Researcher: The target is a DUF2249 domain-containing protein from Betaproteobacteria, possibly just one domain of it, and the binder is a nanobody.

Target sequence: MTGAGAPGARTWNADDGLHVDVRGLQAPQPLVLILQMVHEVGPHGVLIVHHDRDPLLLYPELVQIGWWAERIPGEPGEVRLRLAAAP

Starting nanobody: QVQLQESGGGSVQAGGSLKLSCAASGRTSSIISMGWFRQAPGQDREFVATIFRAGTTYYADSVKGRFTISRDNAKNTGYLQMNSLKPEDTAVYYCAASAPLSRPSSNPFNYWGQGTQVTVSS

Computed backbone of the complex, before any changes:
């Protein structure tokens, strides 16, 4: 991974939360960006992640900060996750 | 703000080992990940390894099995143990850190050290 010229994540707001699309990004960018955005939305926010794979390494990092992820319906070939602070 | 200070660079024969350290100071509680990049003369800076707070690691294919990244959260220090070094590993090694951004960025590593030279002779 170089620091220059890499595709950036696209973000947008919708009625179900803040969306981030990390598809097409190479490791470790998706995990870094997802965790940055979890910190930015804060403990009452919801983050909707669009990923091209099940990000198994994300889940322990979320647990450490008191968050959890739920797989929700997405497009074919998409892994879509709803992230929120654990109750 | 976060400041990063590398140490541990130097010269070594091929097959040797070095351990790099990266001490973080400032608003270190905001650090999400610590990592290492390297840049050889005439080449783009390339990702080497990163480690997250829970211990999740990623490595570039070129260093897997030879390099080990670790961190000591209490000391706010990251380490890169480099074994079985090759002349191709010769580069300036930069410590980098990611922390929350006010806006998304194509390069999420937003804090950088000054770099430390690693030279591997055949």
């Amino acid at each position: 991974m170089t620091g220059a010229g890499a595709p950036g994540a696209r973000t947008w707001n919708a009625d179900d939360g803040l969306h981030v699309d990390v598809r097409g990004l190479q490791a470790p960018q998706p995990l870094v960006l997802i965790l940055q955005m979890v910190h930015e939305v804060g403990p009452h926010g919801v983050l909707i992640v669009h990923h091209d794979r099940d990000p198994l390494l994300l889940y322990p990092e979320l647990v450490q900060i008191g968050w959890w992820a739920e797989r929700i319906p997405g497009e074919p070939g998409e892994v879509r996750l709803r992230l929120a602070a654990a109750p | 703000q976060v400041q990063l200070q590398e140490s541990g660079g130097g010269s070594v024969q091929a097959g040797g080992s070095l351990k790099l350290s990266c001490a973080a100071s400032g608003r270190t509680s905001s650090i999400i990940s610590m990592g290492w990049f390297r840049q050889a003369p005439g080449q783009d800076r390339e990702f080497v390894a990163t480690i997250f707070r829970a211990g999740t690691t990623y490595y570039a294919d070129s260093v897997k099995g030879r390099f080990t990244i670790s961190r000591d959260n209490a000391k706010n220090t990251g380490y890169l143990q480099m074994n079985s070094l090759k002349p191709e590993d010769t580069a300036v090694y930069y410590c980098a850190a990611s922390a929350p951004l006010s806006r998304p960025s194509s390069n999420p590593f937003n804090y950088w050290g000054q770099g430390t030279q690693v030279t591997v002779s055949s």

Where does the nanobody sit?

Modeller: Mainly on two helical stretches of the target, Gln29 to Glu40 and Leu57 to Gln64, and on the loop residues Ala27 and Pro28. Numbering runs sequentially along each chain, with no antibody scheme. All structures and outcomes here are computed, and no experiment supports them.

Researcher: What does S106P do in CDR3?

Modeller: Predicted affinity is essentially unchanged. The binder's Ser106 makes a backbone hydrogen bond to the target's Gln29, while proline has no lasting contact, so that bond appears dispensable. The starting design remains the reference, the best so far, against which each variant is compared.

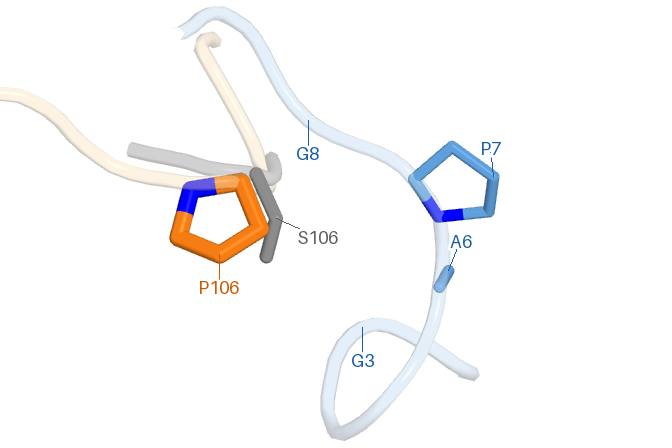
S106P beside target Gly3, Ala6, Pro7 and Gly8, with the old side chain gray, the new one orange and target residues blue. Throughout, dashed lines are the polar contacts of just the one model drawn; only those that persist from model to model count as bonds in the text.

Researcher: And P100K, in the same loop?

Modeller: Predicted affinity falls. Pro100 rests against the target's His39 and Glu40, but the lysine variant cannot be placed reliably. Although lysine could in principle pair with Glu40, proline's rigid ring may matter more for shaping CDR3.

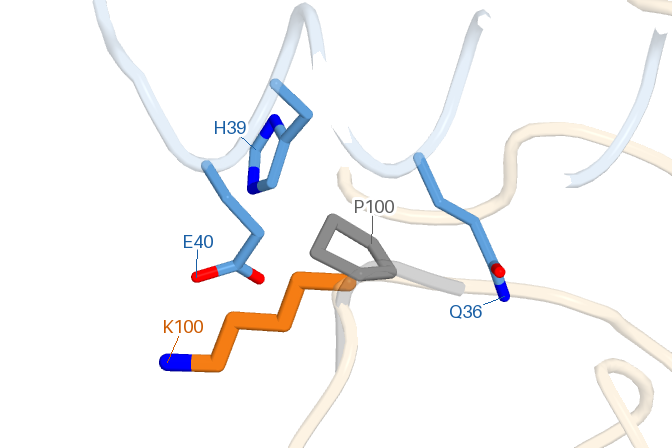
P100K with target Gln36, His39 and Glu40.

Researcher: What about S33G in CDR1?

Modeller: It is disfavored by the calculation. Ser33 only grazes the target's Val32, yet with glycine the binding geometry becomes uncertain. So slight a contact does not explain the loss.

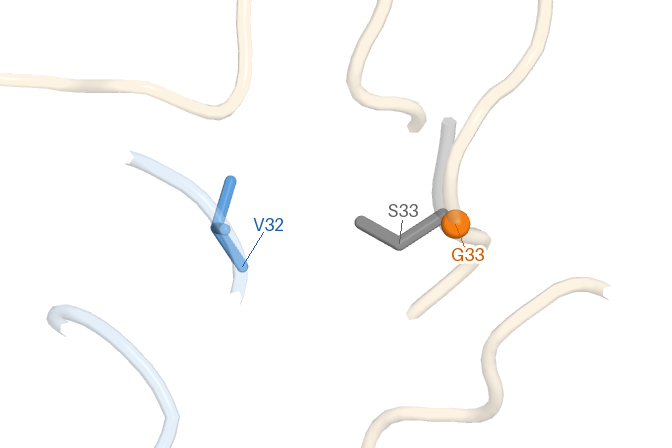
S33G near target Val32.

Researcher: Glycine is flexible. How does the rigid S33P compare?

Modeller: It also scores below the reference, and serine's faint contact with Val32 again gives way to an uncertain complex. Since loosening and stiffening both cost something, serine may support a particular loop shape.

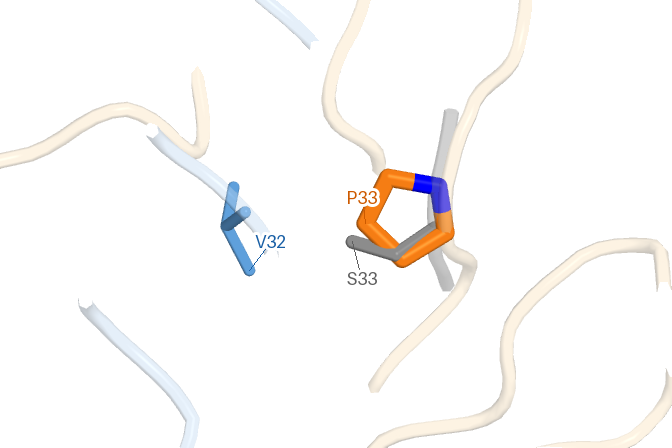
S33P near target Val32.

Researcher: What happens with G55L in CDR2?

Modeller: The mutation is predicted to be tolerated, but is not kept. Leucine, like glycine, just brushes the target's Glu61. The binder's Phe37 loses contact with target Met1, and its Tyr58 with Leu31 and Leu57, at no evident net cost.

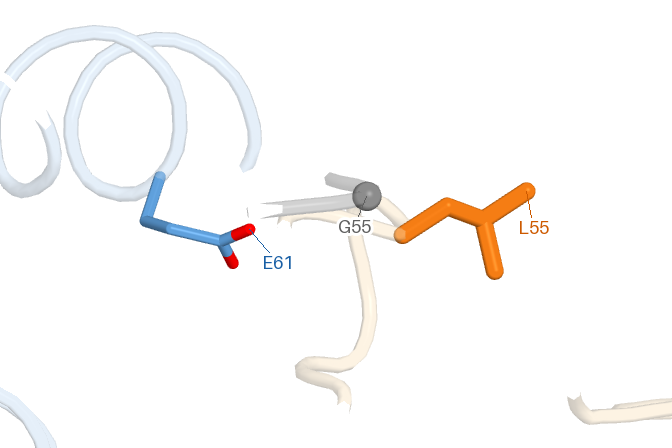
G55L beside target Glu61.

Researcher: How does L101R in CDR3 fare?

Modeller: Predicted affinity rises. Leu101 lies against the target's Gln36 and makes a backbone hydrogen bond to Glu40. Arginine keeps both, and adds a hydrogen bond to Gln36 plus packing and a salt bridge with Glu40. A long, positive side chain seems to suit this polar, acidic patch. This variant becomes the reference.

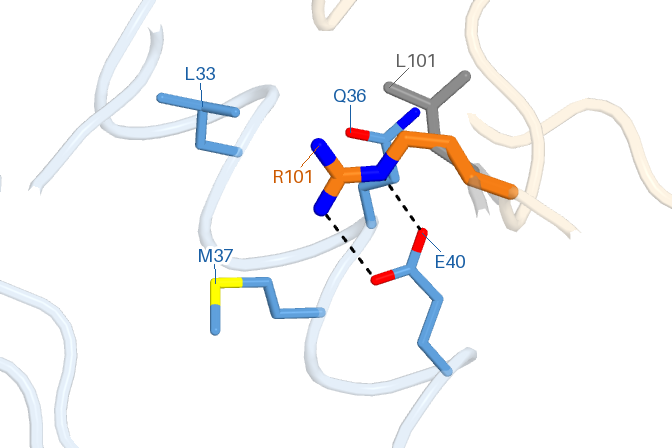
L101R with target Leu33, Gln36, Met37 and Glu40.

Researcher: With Arg101 in place, what does S106P do?

Modeller: It scores level with the reference and is left out. Ser106 now only skims the target's Ala6, Pro7 and Gly8, and proline skims Ala6 and Gly8, so little is at stake.

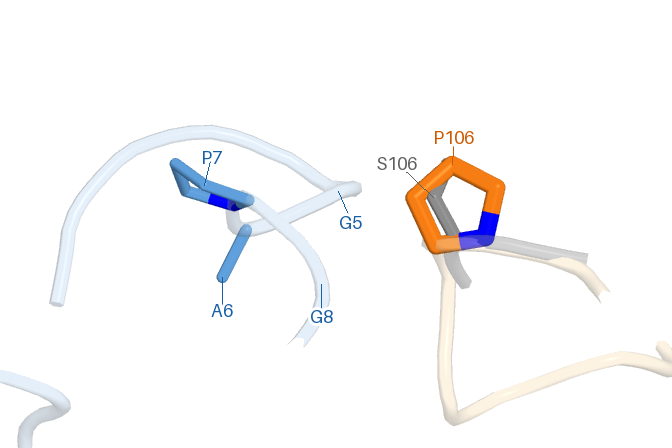
S106P with target Gly5, Ala6, Pro7 and Gly8.

Researcher: What about A54L/N110G, spanning CDR2 and CDR3?

Modeller: The pair is predicted to be severely damaging. In the reference, Ala54 fits against the target's Glu61 and Gln64, with a backbone hydrogen bond to Glu61, while Asn110 hardly reaches Gln36. The variant has no dependable docked structure. Leucine might crowd the helix or glycine loosen CDR3, but their effects cannot be separated.

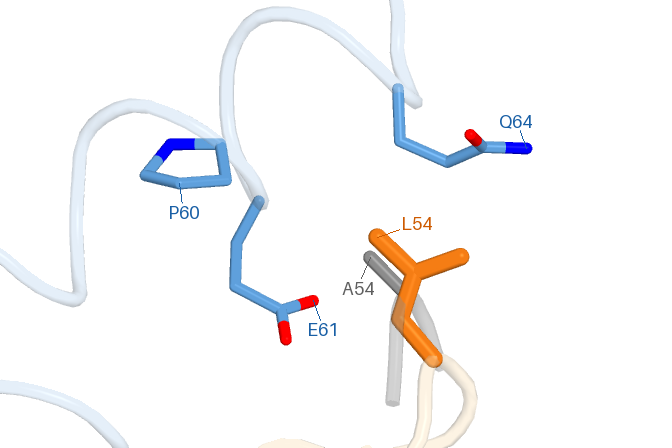
A54L with target Pro60, Glu61 and Gln64.

Researcher: And a negative charge, with S106E?

Modeller: Predicted affinity holds steady, so the reference stands. Glutamate trades serine's glancing contacts for equally faint ones with the target's Gly5 and Ala6. The position looks peripheral.

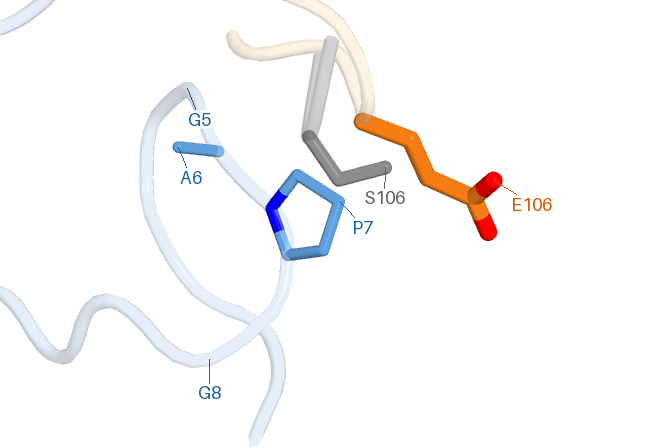
S106E with target Gly5, Ala6, Pro7 and Gly8.

Researcher: What does Y58E do in CDR2?

Modeller: It is favored by the calculation and is carried forward. Tyr58 lies against the target's Ala27, Pro28 and Leu57, and glutamate keeps the latter two. Meanwhile the binder's Phe47 gains contact with Ala27, and its Phe109 with Pro28. No salt bridge appears, so removing the bulky ring may simply let those neighbors settle closer.

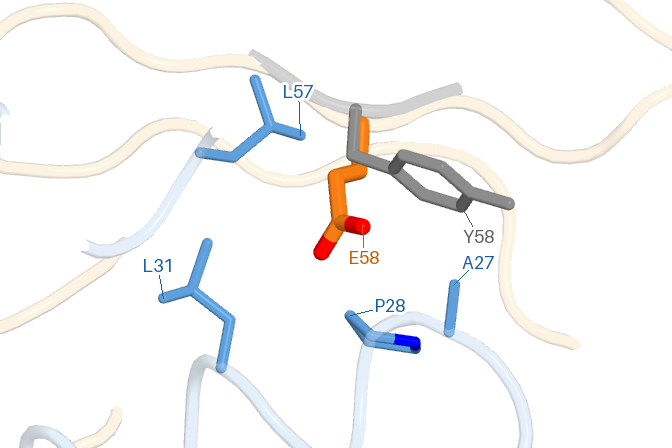
Y58E with target Ala27, Pro28, Leu31 and Leu57.

Researcher: From there, how does I32F/E58T do?

Modeller: Predicted affinity falls sharply. In CDR1, Ile32 packs against the target's Leu35, Gln36 and His39, and phenylalanine adds Val32 to these. Thr58, however, loses Pro28 and scarcely reaches Leu57, and the binder's Ser106 loses a contact with target Pro7. The ring may be too bulky, the threonine too short, or both.

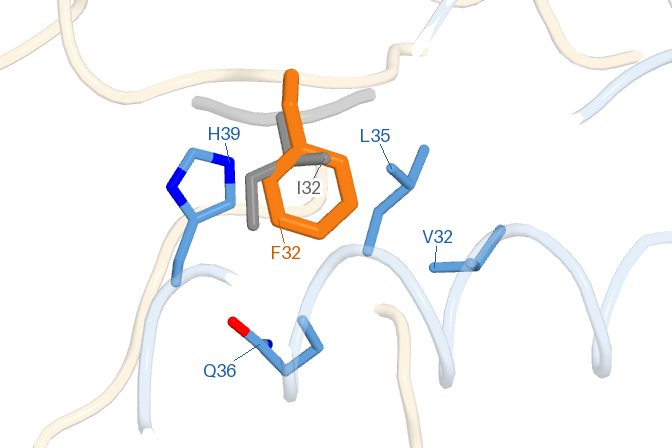
I32F with target Val32, Leu35, Gln36 and His39.

Researcher: And T56S/P108L, in CDR2 and CDR3?

Modeller: Predicted affinity increases, making this the new reference. Ser56 retains threonine's packing on the target's Leu57 and Glu61 and its hydrogen bonds to Glu61, and adds one to the Leu57 backbone. Leu108, like proline, covers the target's Gln29, Val32 and Leu33 and makes a backbone hydrogen bond to Gln36. The extra bond could help, as could leucine's fit on a largely hydrophobic patch, but neither mutation is seen alone.

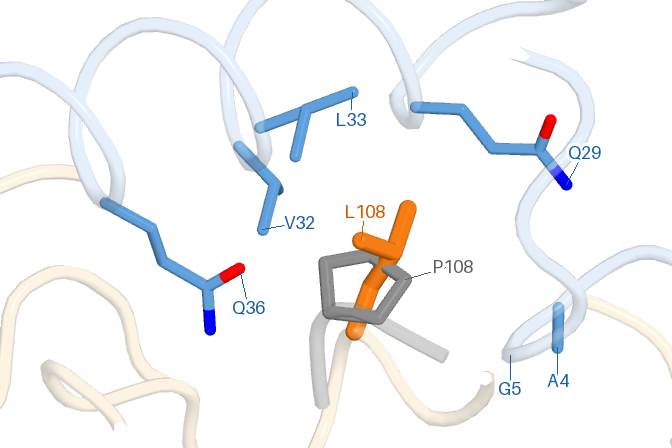
P108L with target Ala4, Gly5, Gln29, Val32, Leu33 and Gln36.

Researcher: How does S33P behave in this background?

Modeller: It scores far below the reference. Proline presses on the target's Val32, which serine only grazes. The binder's Ser98 gains a hydrogen bond to target Gln36, but Arg101 loses its packing on Glu40, suggesting that the disturbance spreads to CDR3.

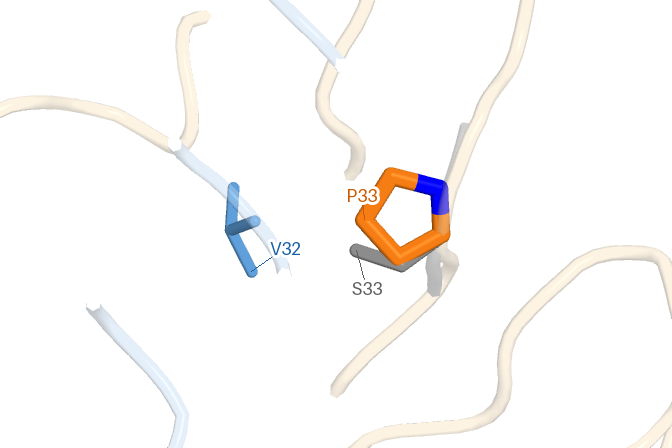
S33P and target Val32.

Researcher: What about S105F/N107S in CDR3?

Modeller: Together they are predicted to be tolerated, without a gain, and are not adopted. Phe105 reaches the target's Thr11, whereas serine has no stable partner. Ser107 hydrogen-bonds to the backbone of target Ala4, replacing asparagine's slight contact with Gly5. This terminal stretch may be too mobile to reward new contacts.

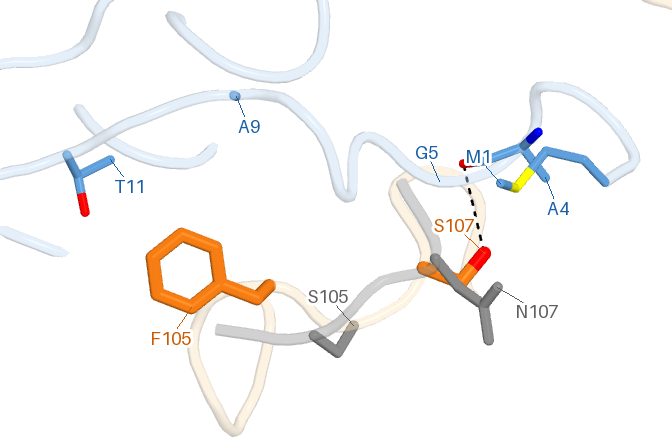
S105F/N107S with target Met1, Ala4, Gly5, Ala9 and Thr11.

Researcher: What does S56D/R101H do?

Modeller: It is strongly disfavored by the calculation. Asp56 still packs on the target's Leu57 and Glu61, but loses serine's hydrogen bonds and puts a negative charge beside Glu61. His101 keeps none of arginine's contacts with Gln36 and Glu40. The binder's Ala54 also leaves Gln64, and Gly55 loses its backbone bond to Glu61. New contacts from Ser98 to target Gln36 and from Leu108 to Ala6 apparently cannot compensate.

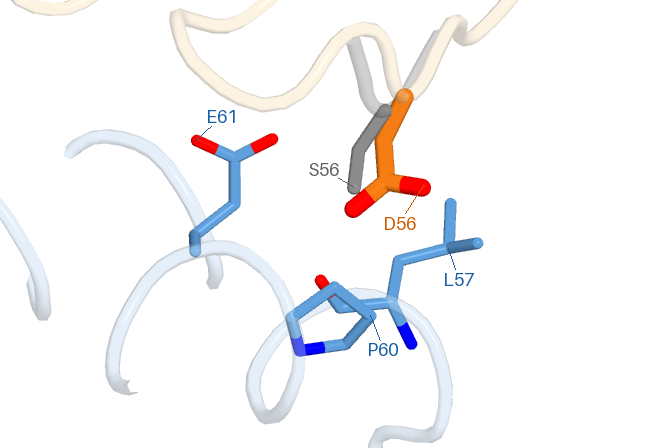
S56D with target Leu57, Pro60 and Glu61.

Researcher: And S33M?

Modeller: Predicted affinity decreases steeply, although methionine packs on the target's Val32 more fully than serine and the binder's Ser98 again bonds to Gln36. Those contacts do not explain the drop. With glycine and proline also disfavored, serine's small polar side chain may be needed for the local structure.

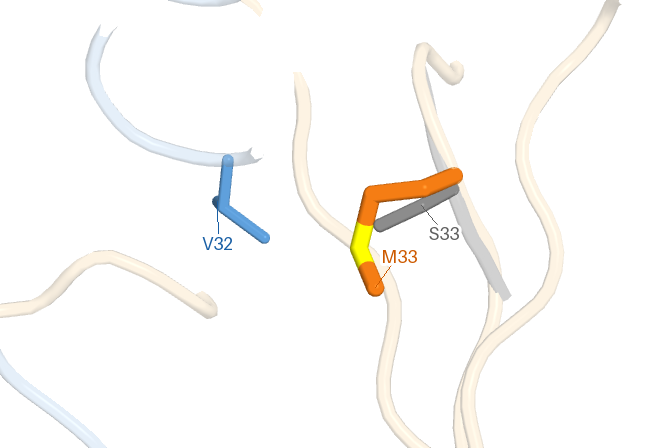
S33M near target Val32.

Researcher: What does R101H do by itself?

Modeller: Predicted affinity falls, though less than with S56D/R101H, which suggests that Asp56 carries its own penalty. Histidine is shorter than arginine and mostly uncharged. It makes only marginal contact with the target's Glu40, losing the salt bridge, the backbone hydrogen bond and the packing on Gln36. Arg101 stays.

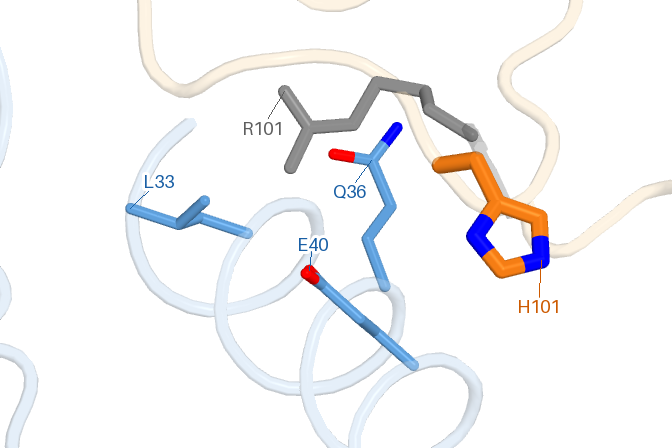
R101H with target Leu33, Gln36 and Glu40.

Researcher: Which design is best overall?

Modeller: The one carrying T56S/Y58E/L101R/P108L. Its predicted affinity is far above that of the start, and its interface is modelled with confidence.

Final sequence: QVQLQESGGGSVQAGGSLKLSCAASGRTSSIISMGWFRQAPGQDREFVATIFRAGSTEYADSVKGRFTISRDNAKNTGYLQMNSLKPEDTAVYYCAASAPRSRPSSNLFNYWGQGTQVTVSS

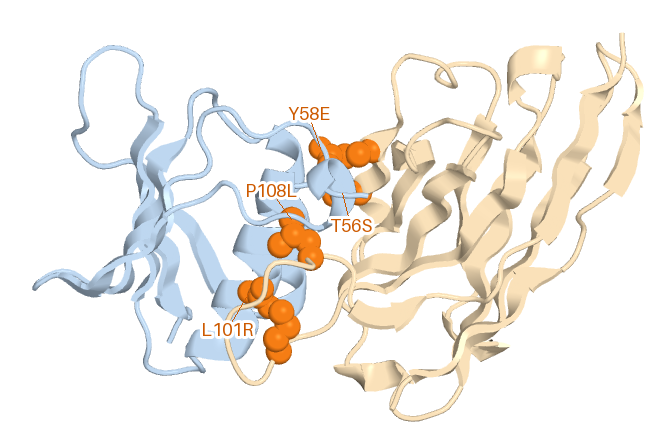
The final complex, with the target pale blue, the binder pale orange and side chains that differ from the start as orange spheres.

Researcher: So what does this target want from a binder?

Modeller: The predictions favor a hydrophobic center with polar anchors on either side. The binder's Ile32, Phe47, Phe52, Leu108 and Phe109 cover the target surface from Ala27 to His39, though most of these are not varied here. On one side, a long, positive residue at binder position 101 pairs with the target's Glu40, next to a rigid Pro100. On the other, the backbone of binder residues 53 to 56 and a small hydroxyl side chain at 56 hydrogen-bond to the target's Glu61. At binder position 58, glutamate is preferred to tyrosine and still reaches the target's Pro28 and Leu57.

The calculations argue against replacing the binder's Ser33 or Pro100, shortening Arg101, or placing an acid at 56. Extra bulk at 32 or 54 is suspect, though seen only in paired mutations. Binder positions 55 and 105 to 107 accept the changes tried, but offer no predicted gain.